Target, a BPSL0067 family protein from Massilia: MAYFIYSGDVEKLNGRAPFSDGECVALVQATTSVGHTSRWRPGPRVVDLSYMNPGTVIANFVFDKQGNGRFPNQHGYHAALFVELCGRGVSSAKKRNIRVMDQWRTRIPNTVRQREIVARGKSKAQGSAYSDSDNADQFYVVVSK
Starting binder, an antibody Fv with a heavy chain (HC) and a light chain (LC): VH: EVQLVESGGGLVQPGGSLRLSCAASEFISDDDVLSWVRQAPGKGLEWVSVIFGEDITYYADSVKGRFTISRDNSKNTLYLQMNSLRAEDTGVYYCARYEDRYKAYWGQGTLVTVSS VL: DIQMTQSPSSLSASVGDRVTITCQASQDIYRFLNWYQQKPGKAPKLLIFDASTLYTGVPSRFSASGSGTDFTFTISSLQPEDIATYYCHQTRNYPYTFGQGTRLEIK

Predicted complex (target, then binder):
């Protein structure tokens, strides 16, 4: 039930030098008590929530036929700190996009920084042209088993 | 493809000020990383400054306190306000833009000459 | 500040030669190192990022390797259009720093 939340001001991480090796998991492990990825389980889908604390750990998950989700250690899957729900256009009250604070090793430059991730519907496994790491609909709150 | 065009360079006396502009051909979002790099005549590249989001900035020690980087996303423009200019600030100033998905763009530079 | 030292400072080689440039950081920068090419009178171009990954559109004769403090950039078979100055650039920590450059000429 407990969410893992960075206790500081998440927006002040913007532009910081990378944590550890610059991988996305290293950021969330350095800034929270989220622990090893083998224990990660999907909580609520982020875009389905009306509110969430800035700094909450979120990630992509891969689901089996029984609906059990695991964090894959593979390209195209990501972990980040949540910043805010956001949207665009006439439907601004319907905030489907997310802003995150993240890092990844091959980023140019590879600093910690925030970005907006657009909601793009179906997962990669369901036939999307977009990786799950670029699809706001595919982010879940990380909880621990 | 994004094109970046710098302007505002010129001849200025020591102690003077200049404001450089870098106009982008496509929309600049807060997620884009914008930077200035300079090159003295016949010398190597020197990183000057970077801006993240609206106002998170970092500077080289040689310019801190004298130069201010800023951006106006509504005008698709990056700025460098240069005050208290010194002869060693002479060089070509390039703007650079980095976007997620491994995209890096550079302008062609604008010359700043600080001389009496 | 993290100092970046390139070697050699200049180099002359023939078309078809293998060219190697090294870059050394004054402290551990993991893989946070890029390589740029700058032709005379032109803006720098990013060739390699994350120590070894080719930027889009860069010919496969360019390669690089390294981590920590010691980095190597290689042109496997020098071409006439490769005349340029080459820079390494660290983004591990502020201030970001370039190496002093390696001027490459063709005999």
């Amino acid at each position: 039930m407990a969410y893992f939340i960075y206790s500081g001001d998440v927006e002040k991480l913007n532009g910081r030098a990378p944590f550890s090796d610059g991988e996305c998991v290293a950021l969330v492990q350095a800034t929270t008590s989220v622990g090893h990825t083998s224990r990660w389980r999907p909580g609520p889908r982020v875009v389905d929530l009306s509110y969430m604390n800035p700094g909450t750990v979120i990630a992509n998950f891969v689901f089996d036929k029984q609906g059990n989700g695991r964090f894959p250690n593979q390209h195209g899957y990501h972990a980040a700190l949540f910043v805010e729900l956001c949207g665009r256009g006439v439907s601004s009250a319907k905030k489907r996009n997310i802003r995150v604070m993240d890092q990844w090793r091959t980023r140019i430059p590879n600093t910690v920084r925030q970005r907006e991730i657009v909601a793009r519907g179906k997962s990669k496994a369901q036939g999307s042209a977009y990786s799950d790491s670029d699809n706001a609909d595919q982010f879940y709150v990380v909880v621990s088993k | 493809e994004v094109q970046l065009v710098e302007s505002g360079g010129g001849l200025v006396q020591p102690g003077g000020s200049l404001r450089l502009s870098c106009a982008a051909s496509e929309f600049i979002s807060d997620d884009d990383v914008l930077s200035w790099v300079r090159q003295a005549p016949g010398k190597g590249l020197e990183w000057v400054s970077v801006i993240f989001g609206e106002d998170i900035t970092y500077y080289a020690d040689s310019v801190k306190g004298r130069f201010t980087i800023s951006r106006d996303n509504s005008k698709n423009t990056l700025y460098l306000q240069m005050n208290s200019l010194r002869a060693e600030d002479t060089g070509v100033y390039y703007c650079a833009r980095y976007e997620d998905r491994y995209k890096a763009y550079w302008g062609q530079g604008t010359l700043v000459t600080v001389s009496s | 500040d993290i100092q970046m030292t390139q070697s050699p400072s200049s180099l002359s080689a023939s078309v078809g030669d293998r060219v190697t440039i090294t870059c050394q950081a004054s402290q551990d920068i993991y893989r946070f190192l890029n390589w740029y090419q700058q032709k005379p009178g032109k803006a720098p171009k990013l060739l390699i990022f994350d120590a070894s990954t080719l930027y889009t559109g860069v010919p496969s004769r360019f390669s690089a390797s390294g981590s920590g403090t010691d980095f190597t950039f290689t042109i496997s078979s020098l071409q006439p259009e490769d005349i340029a100055t080459y820079y390494c650039h660290q983004t591990r920590n502020y201030p970001y720093t370039f190496g002093q450059g390696t001027r490459l000429e063709i005999k």

Residues are numbered sequentially along each chain as shown. All structures and binding outcomes here are computed, not measured, so whether any of these designs really binds is unknown.

The site on the target combines a loop from Asn14 to Gly22, a second loop from Trp104 to Thr111, and a strand carrying Arg113 and Arg115. It is rich in arginine, with nonpolar patches at Pro18, Ile108 and Pro109. In the starting model, HC Asp100 forms salt bridges with target Arg107 and Arg113, and LC Asp50 forms one with target Arg105. HC Phe52 and LC Phe32 pack against the loops. Each step below mutates the parent, meaning the best design so far.

Problem: LC Phe32, in CDR-L1, packs on target Pro18, Asp21, Gly22 and Asn110. True or false: LC p.Phe32Asp strengthens predicted binding to the target.

Solution: False; predicted binding gets much weaker, and the parent stays. The model finds no reliable placement for the variant, so there are no new contacts to read. A likely reason is that aspartate gives up a large aromatic surface and brings a negative charge towards target Asp21.

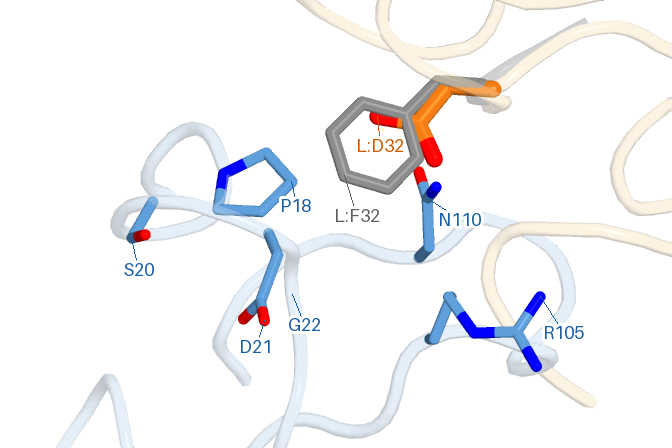
LC p.Phe32Asp, with the old side chain in gray, the new one in orange, and target residues including Pro18, Asp21 and Asn110 in blue. Here and below, any dashes link polar atoms that lie close in one sampled model; only those that persist from model to model count as bonds in the text.

Problem: HC Phe52, in CDR-H2, packs on target Gly15, Thr111 and Arg113. How would you characterise the impact of HC p.Phe52Glu on the modelled bound state?

Solution: It is strongly destabilised, by prediction, and the parent is kept. Again the pose cannot be trusted in detail. Glutamate could in principle attract Arg113, but that evidently does not make up for the change; losing the aromatic ring is the probable cost.

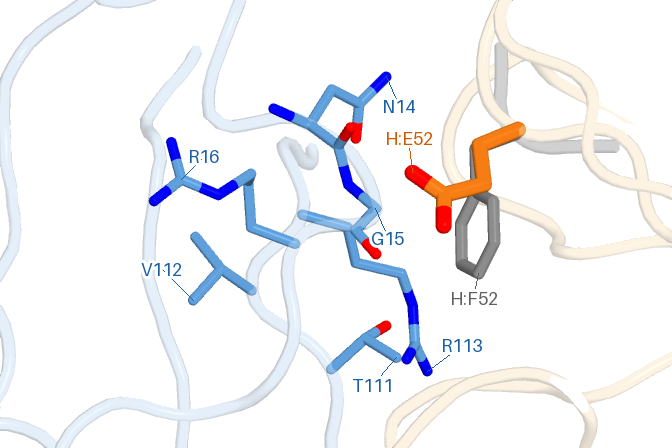
HC p.Phe52Glu beside target Gly15, Thr111 and Arg113.

Problem: HC Tyr98, in CDR-H3, packs on target Ile108 and Pro109, while LC Phe32 holds the contacts described earlier. Would HC p.Tyr98Phe + LC p.Phe32Leu make the binder better?

Solution: Probably not; it looks far worse in the prediction, and neither mutation is carried forward. No dependable pose emerges. Tyrosine loses its hydroxyl and phenylalanine its ring, but this step cannot say which change does the damage.

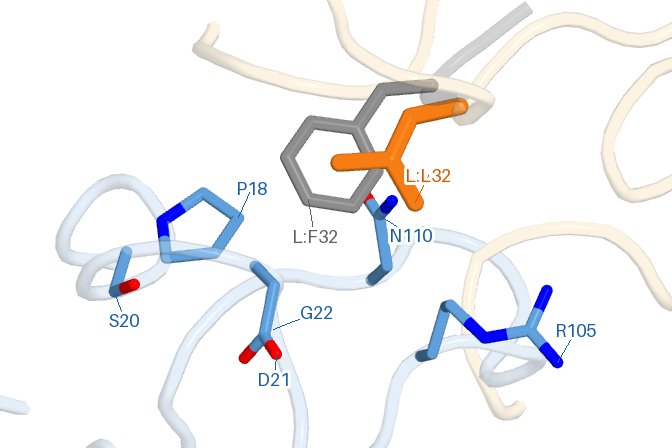
LC p.Phe32Leu, one of the two mutations, near target Pro18, Asp21 and Asn110.

Problem: HC Thr57, in CDR-H2, has no steady contact with the target. Is predicted binding preserved, improved, or reduced following HC p.Thr57Ser?

Solution: Improved, according to the model, and Ser57 joins the parent. Serine has no steady target contact either. LC Arg31 now packs on target Arg105, but that is on the other chain, and the contacts do not really explain the gain.

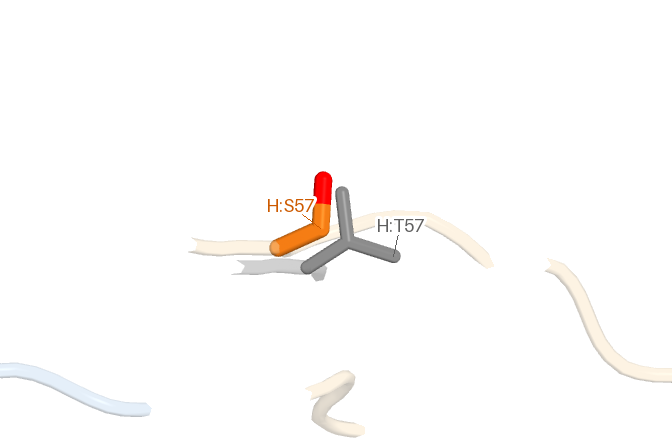
HC p.Thr57Ser, with no target residue close enough to be drawn.

Problem: HC Arg101, in CDR-H3, forms a salt bridge with target Asp134, though it also sits near the like-charged Arg115. True or false: compared with the parent, HC p.Arg101Gly changes predicted binding very little.

Solution: False; predicted binding deteriorates greatly, and Arg101 stays. Glycine's backbone hydrogen-bonds to the backbone of target Ile108, and LC Tyr55 gains packing there. However, neighbouring HC Asp100 loses its contact with Trp104 and its salt bridges with Arg107 and Arg113. The lost charge pairing probably outweighs the gains.

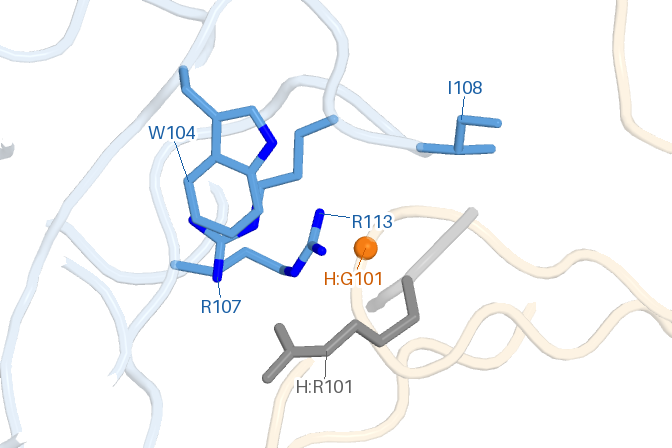
HC p.Arg101Gly near target Trp104, Arg107, Ile108 and Arg113.

Problem: LC Phe49, a framework residue, packs on target Thr106 and Ile108. Classify the effect of LC p.Phe49Tyr on predicted binding as increased, decreased, or unchanged.

Solution: Essentially unchanged in the prediction, so the parent keeps Phe49. Tyrosine packs on the same two residues, presumably because it retains the aromatic ring. The salt bridge between HC Arg101 and target Asp134 disappears from the model, without a visible net penalty.

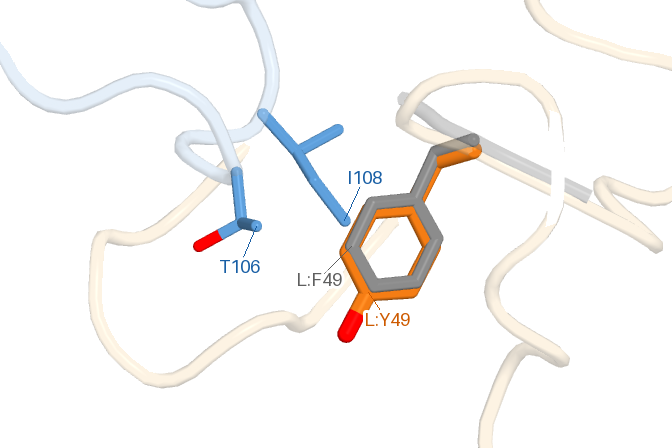
LC p.Phe49Tyr against target Thr106 and Ile108.

Problem: HC Ile56, in CDR-H2, packs on target Asn14. True or false: HC p.Ile56Val strengthens predicted binding to the target.

Solution: True, the model expects binding to improve, and Val56 enters the parent alongside Ser57. Yet valine, being smaller, makes only marginal contact with Asn14 and Gly15. The listed contacts therefore leave the gain unexplained.

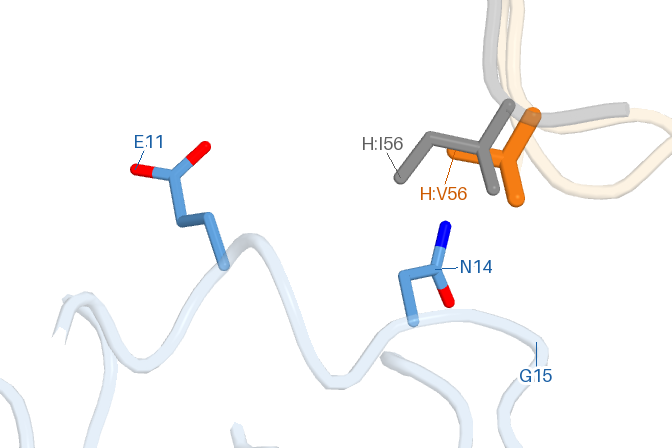
HC p.Ile56Val near target Asn14 and Gly15.

Problem: HC Tyr58, in CDR-H2, packs on target Gly15 and its side chain hydrogen-bonds to that residue's backbone. LC Phe49 still covers Thr106 and Ile108. How would you characterise the impact of HC p.Tyr58Gly + LC p.Phe49Lys on the modelled bound state?

Solution: It is predicted to be heavily destabilised, and both mutations are dropped. The variant's pose is too uncertain to interpret. Glycine removes a whole side chain and lysine puts a positive charge at a nonpolar contact; either or both could be responsible.

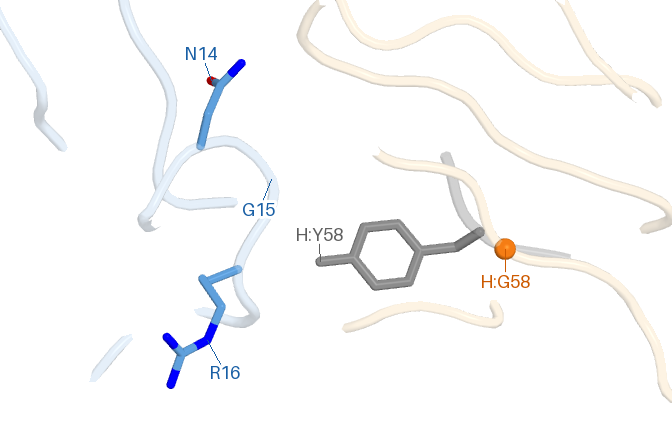
HC p.Tyr58Gly, one of the two mutations, near target Asn14, Gly15 and Arg16.

Problem: LC Asp50, in CDR-L2, packs on target Arg105 and Thr106 and forms a salt bridge with Arg105. Would LC p.Asp50Gly make the binder better?

Solution: Probably not; predicted binding looks unchanged, and Asp50 remains. Glycine makes no steady contact with the target, while LC Tyr96 begins to pack on Pro109. That new packing may offset the lost salt bridge.

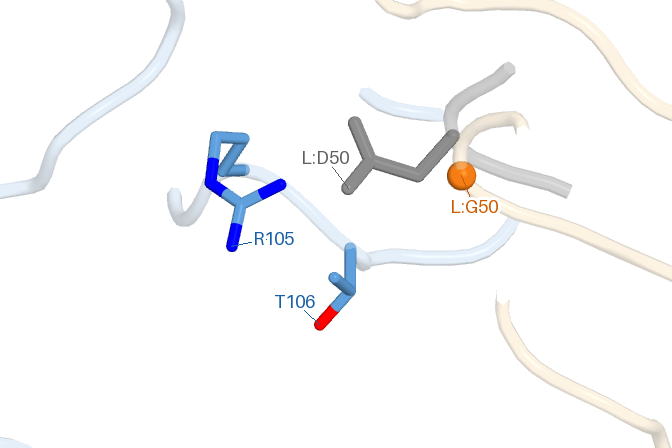
LC p.Asp50Gly near target Arg105 and Thr106.

Problem: The same LC Asp50, with the same contacts, is now replaced by a bulky nonpolar residue. Is predicted binding preserved, improved, or reduced following LC p.Asp50Ile?

Solution: Reduced, and by a large margin in the prediction; the parent stands. Isoleucine still packs on Arg105 and Thr106, but LC Arg31 loses its packing on Arg105 and LC Phe32 its packing on Asp21. Since glycine also lacks the salt bridge at little cost, the trouble more likely lies in isoleucine's greasy bulk beside an arginine.

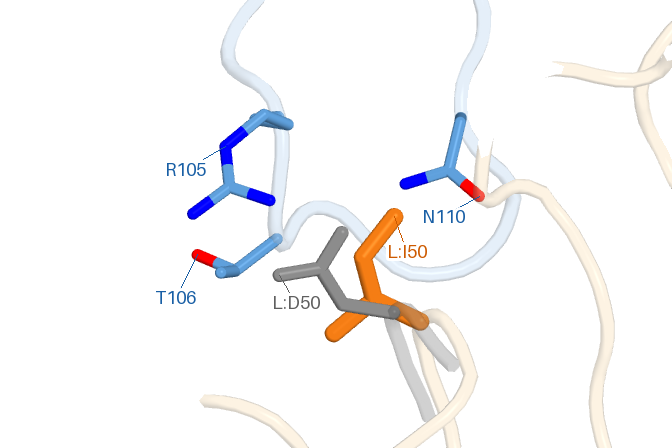
LC p.Asp50Ile near target Arg105, Thr106 and Asn110.

Problem: HC Asp31, in CDR-H1, forms a salt bridge with target Arg99, packs on Arg115, and its side chain hydrogen-bonds to the backbone of Glu116. True or false: compared with the parent, HC p.Asp31Thr changes predicted binding very little.

Solution: False; predicted binding deteriorates, and Asp31 is retained. Threonine keeps only the packing on Arg115, and the HC Arg101 salt bridge with Asp134 is lost too. A neutral side chain probably suits this arginine-rich edge less well than a negative one.

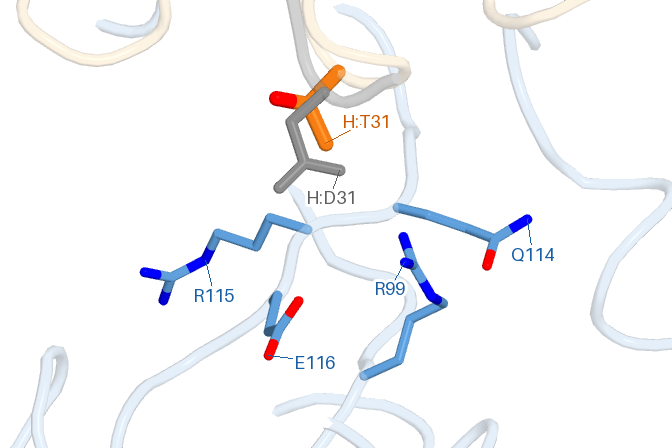
HC p.Asp31Thr near target Arg99, Arg115 and Glu116.

Problem: HC Tyr102, in CDR-H3, hydrogen-bonds to target Thr106 and packs on Thr106 and Ile108. LC Phe32 packs on Pro18, Asp21, Gly22 and Asn110. Classify the effect of HC p.Tyr102Asn + LC p.Phe32Met on predicted binding as increased, decreased, or unchanged.

Solution: Increased, by prediction, and both mutations are carried forward. Asn102 packs only on Ile108, while Met32 keeps Pro18, Asp21 and Asn110. LC Tyr96 gains packing on Pro109 as LC Leu46 loses Ile108. Methionine is still large and nonpolar, which may help it fit, but the pair cannot be separated and the contacts do not account for the gain.

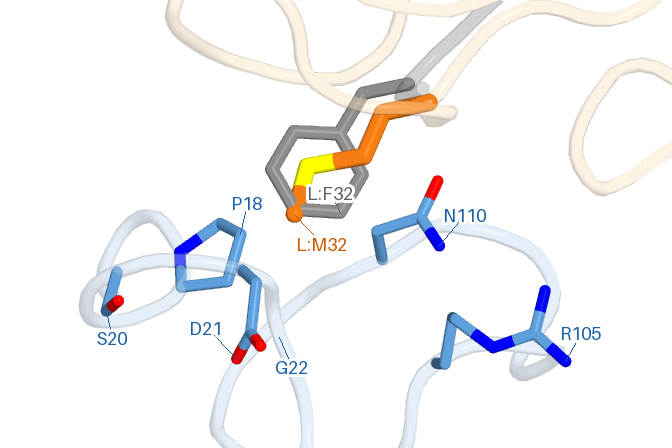
LC p.Phe32Met, one of the two mutations, near target Pro18, Asp21 and Asn110.

Problem: HC Asp31 still contacts target Arg99, Arg115 and the backbone of Glu116. True or false: HC p.Asp31Glu strengthens predicted binding to the target.

Solution: False; predicted binding is essentially unchanged, and the parent keeps Asp31. Glutamate loses the Arg99 salt bridge but keeps the packing on Arg115 and the hydrogen bond to Glu116's backbone. LC Tyr94 also gains packing on Ala17. Keeping the negative charge is a plausible reason for the tolerance.

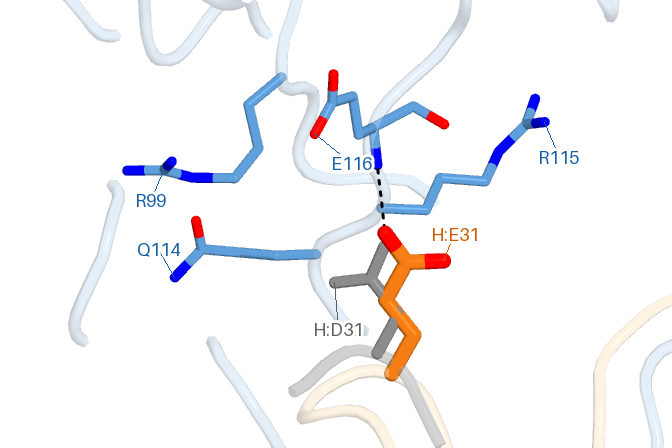
HC p.Asp31Glu near target Arg99, Arg115 and Glu116.

Problem: HC Tyr98 packs on target Ile108 and Pro109. How would you characterise the impact of HC p.Tyr98Glu on the modelled bound state?

Solution: It is predicted to be about unaltered, so Tyr98 stays. Glutamate packs on the same two residues, which may be why losing the aromatic ring costs so little.

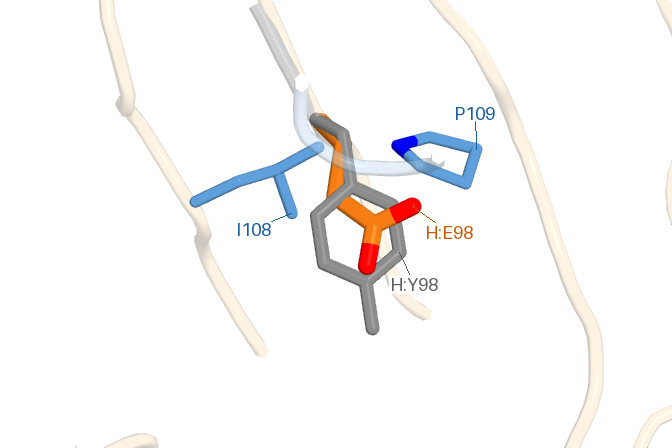
HC p.Tyr98Glu against target Ile108 and Pro109.

The best design overall is the parent that now stands, carrying HC p.Ile56Val + p.Thr57Ser + p.Tyr102Asn and LC p.Phe32Met. It is predicted to bind far better than the starting binder.
Final binder: VH: EVQLVESGGGLVQPGGSLRLSCAASEFISDDDVLSWVRQAPGKGLEWVSVIFGEDVSYYADSVKGRFTISRDNSKNTLYLQMNSLRAEDTGVYYCARYEDRNKAYWGQGTLVTVSS VL: DIQMTQSPSSLSASVGDRVTITCQASQDIYRMLNWYQQKPGKAPKLLIFDASTLYTGVPSRFSASGSGTDFTFTISSLQPEDIATYYCHQTRNYPYTFGQGTRLEIK

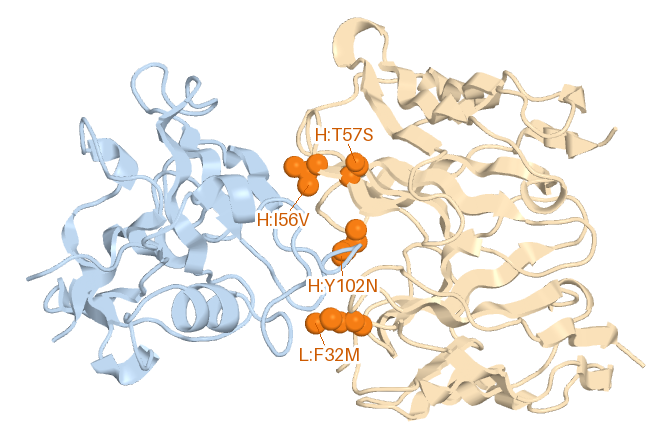
The whole final complex, with the target in pale blue, the binder in pale orange, and the side chains that differ from the start as orange spheres.

What does this target want from a binder? The predictions favor negative charge facing its arginines: an acid at HC 31, where aspartate and glutamate serve alike and threonine does not, and HC Asp100, never mutated here, whose salt bridges vanish in the poor Arg101Gly model. HC Arg101 itself is worth keeping. HC 52 favors phenylalanine over glutamate. LC 32 appears to want a large nonpolar side chain and rejects aspartate; methionine is accepted together with HC Asn102, while leucine's failure alongside HC Phe98 remains unresolved. LC 49 accepts either aromatic tested. Losing HC Tyr58 or placing lysine at LC 49 is risky, though which one hurts is unknown. HC 98 is tolerant of glutamate, and LC 50 takes aspartate or glycine but not isoleucine. Slightly smaller side chains at HC 56 and 57 are favored, for reasons the contacts do not show. Above all, avoid charge in place of the ring at HC 52 or LC 32, and greasy bulk at LC 50.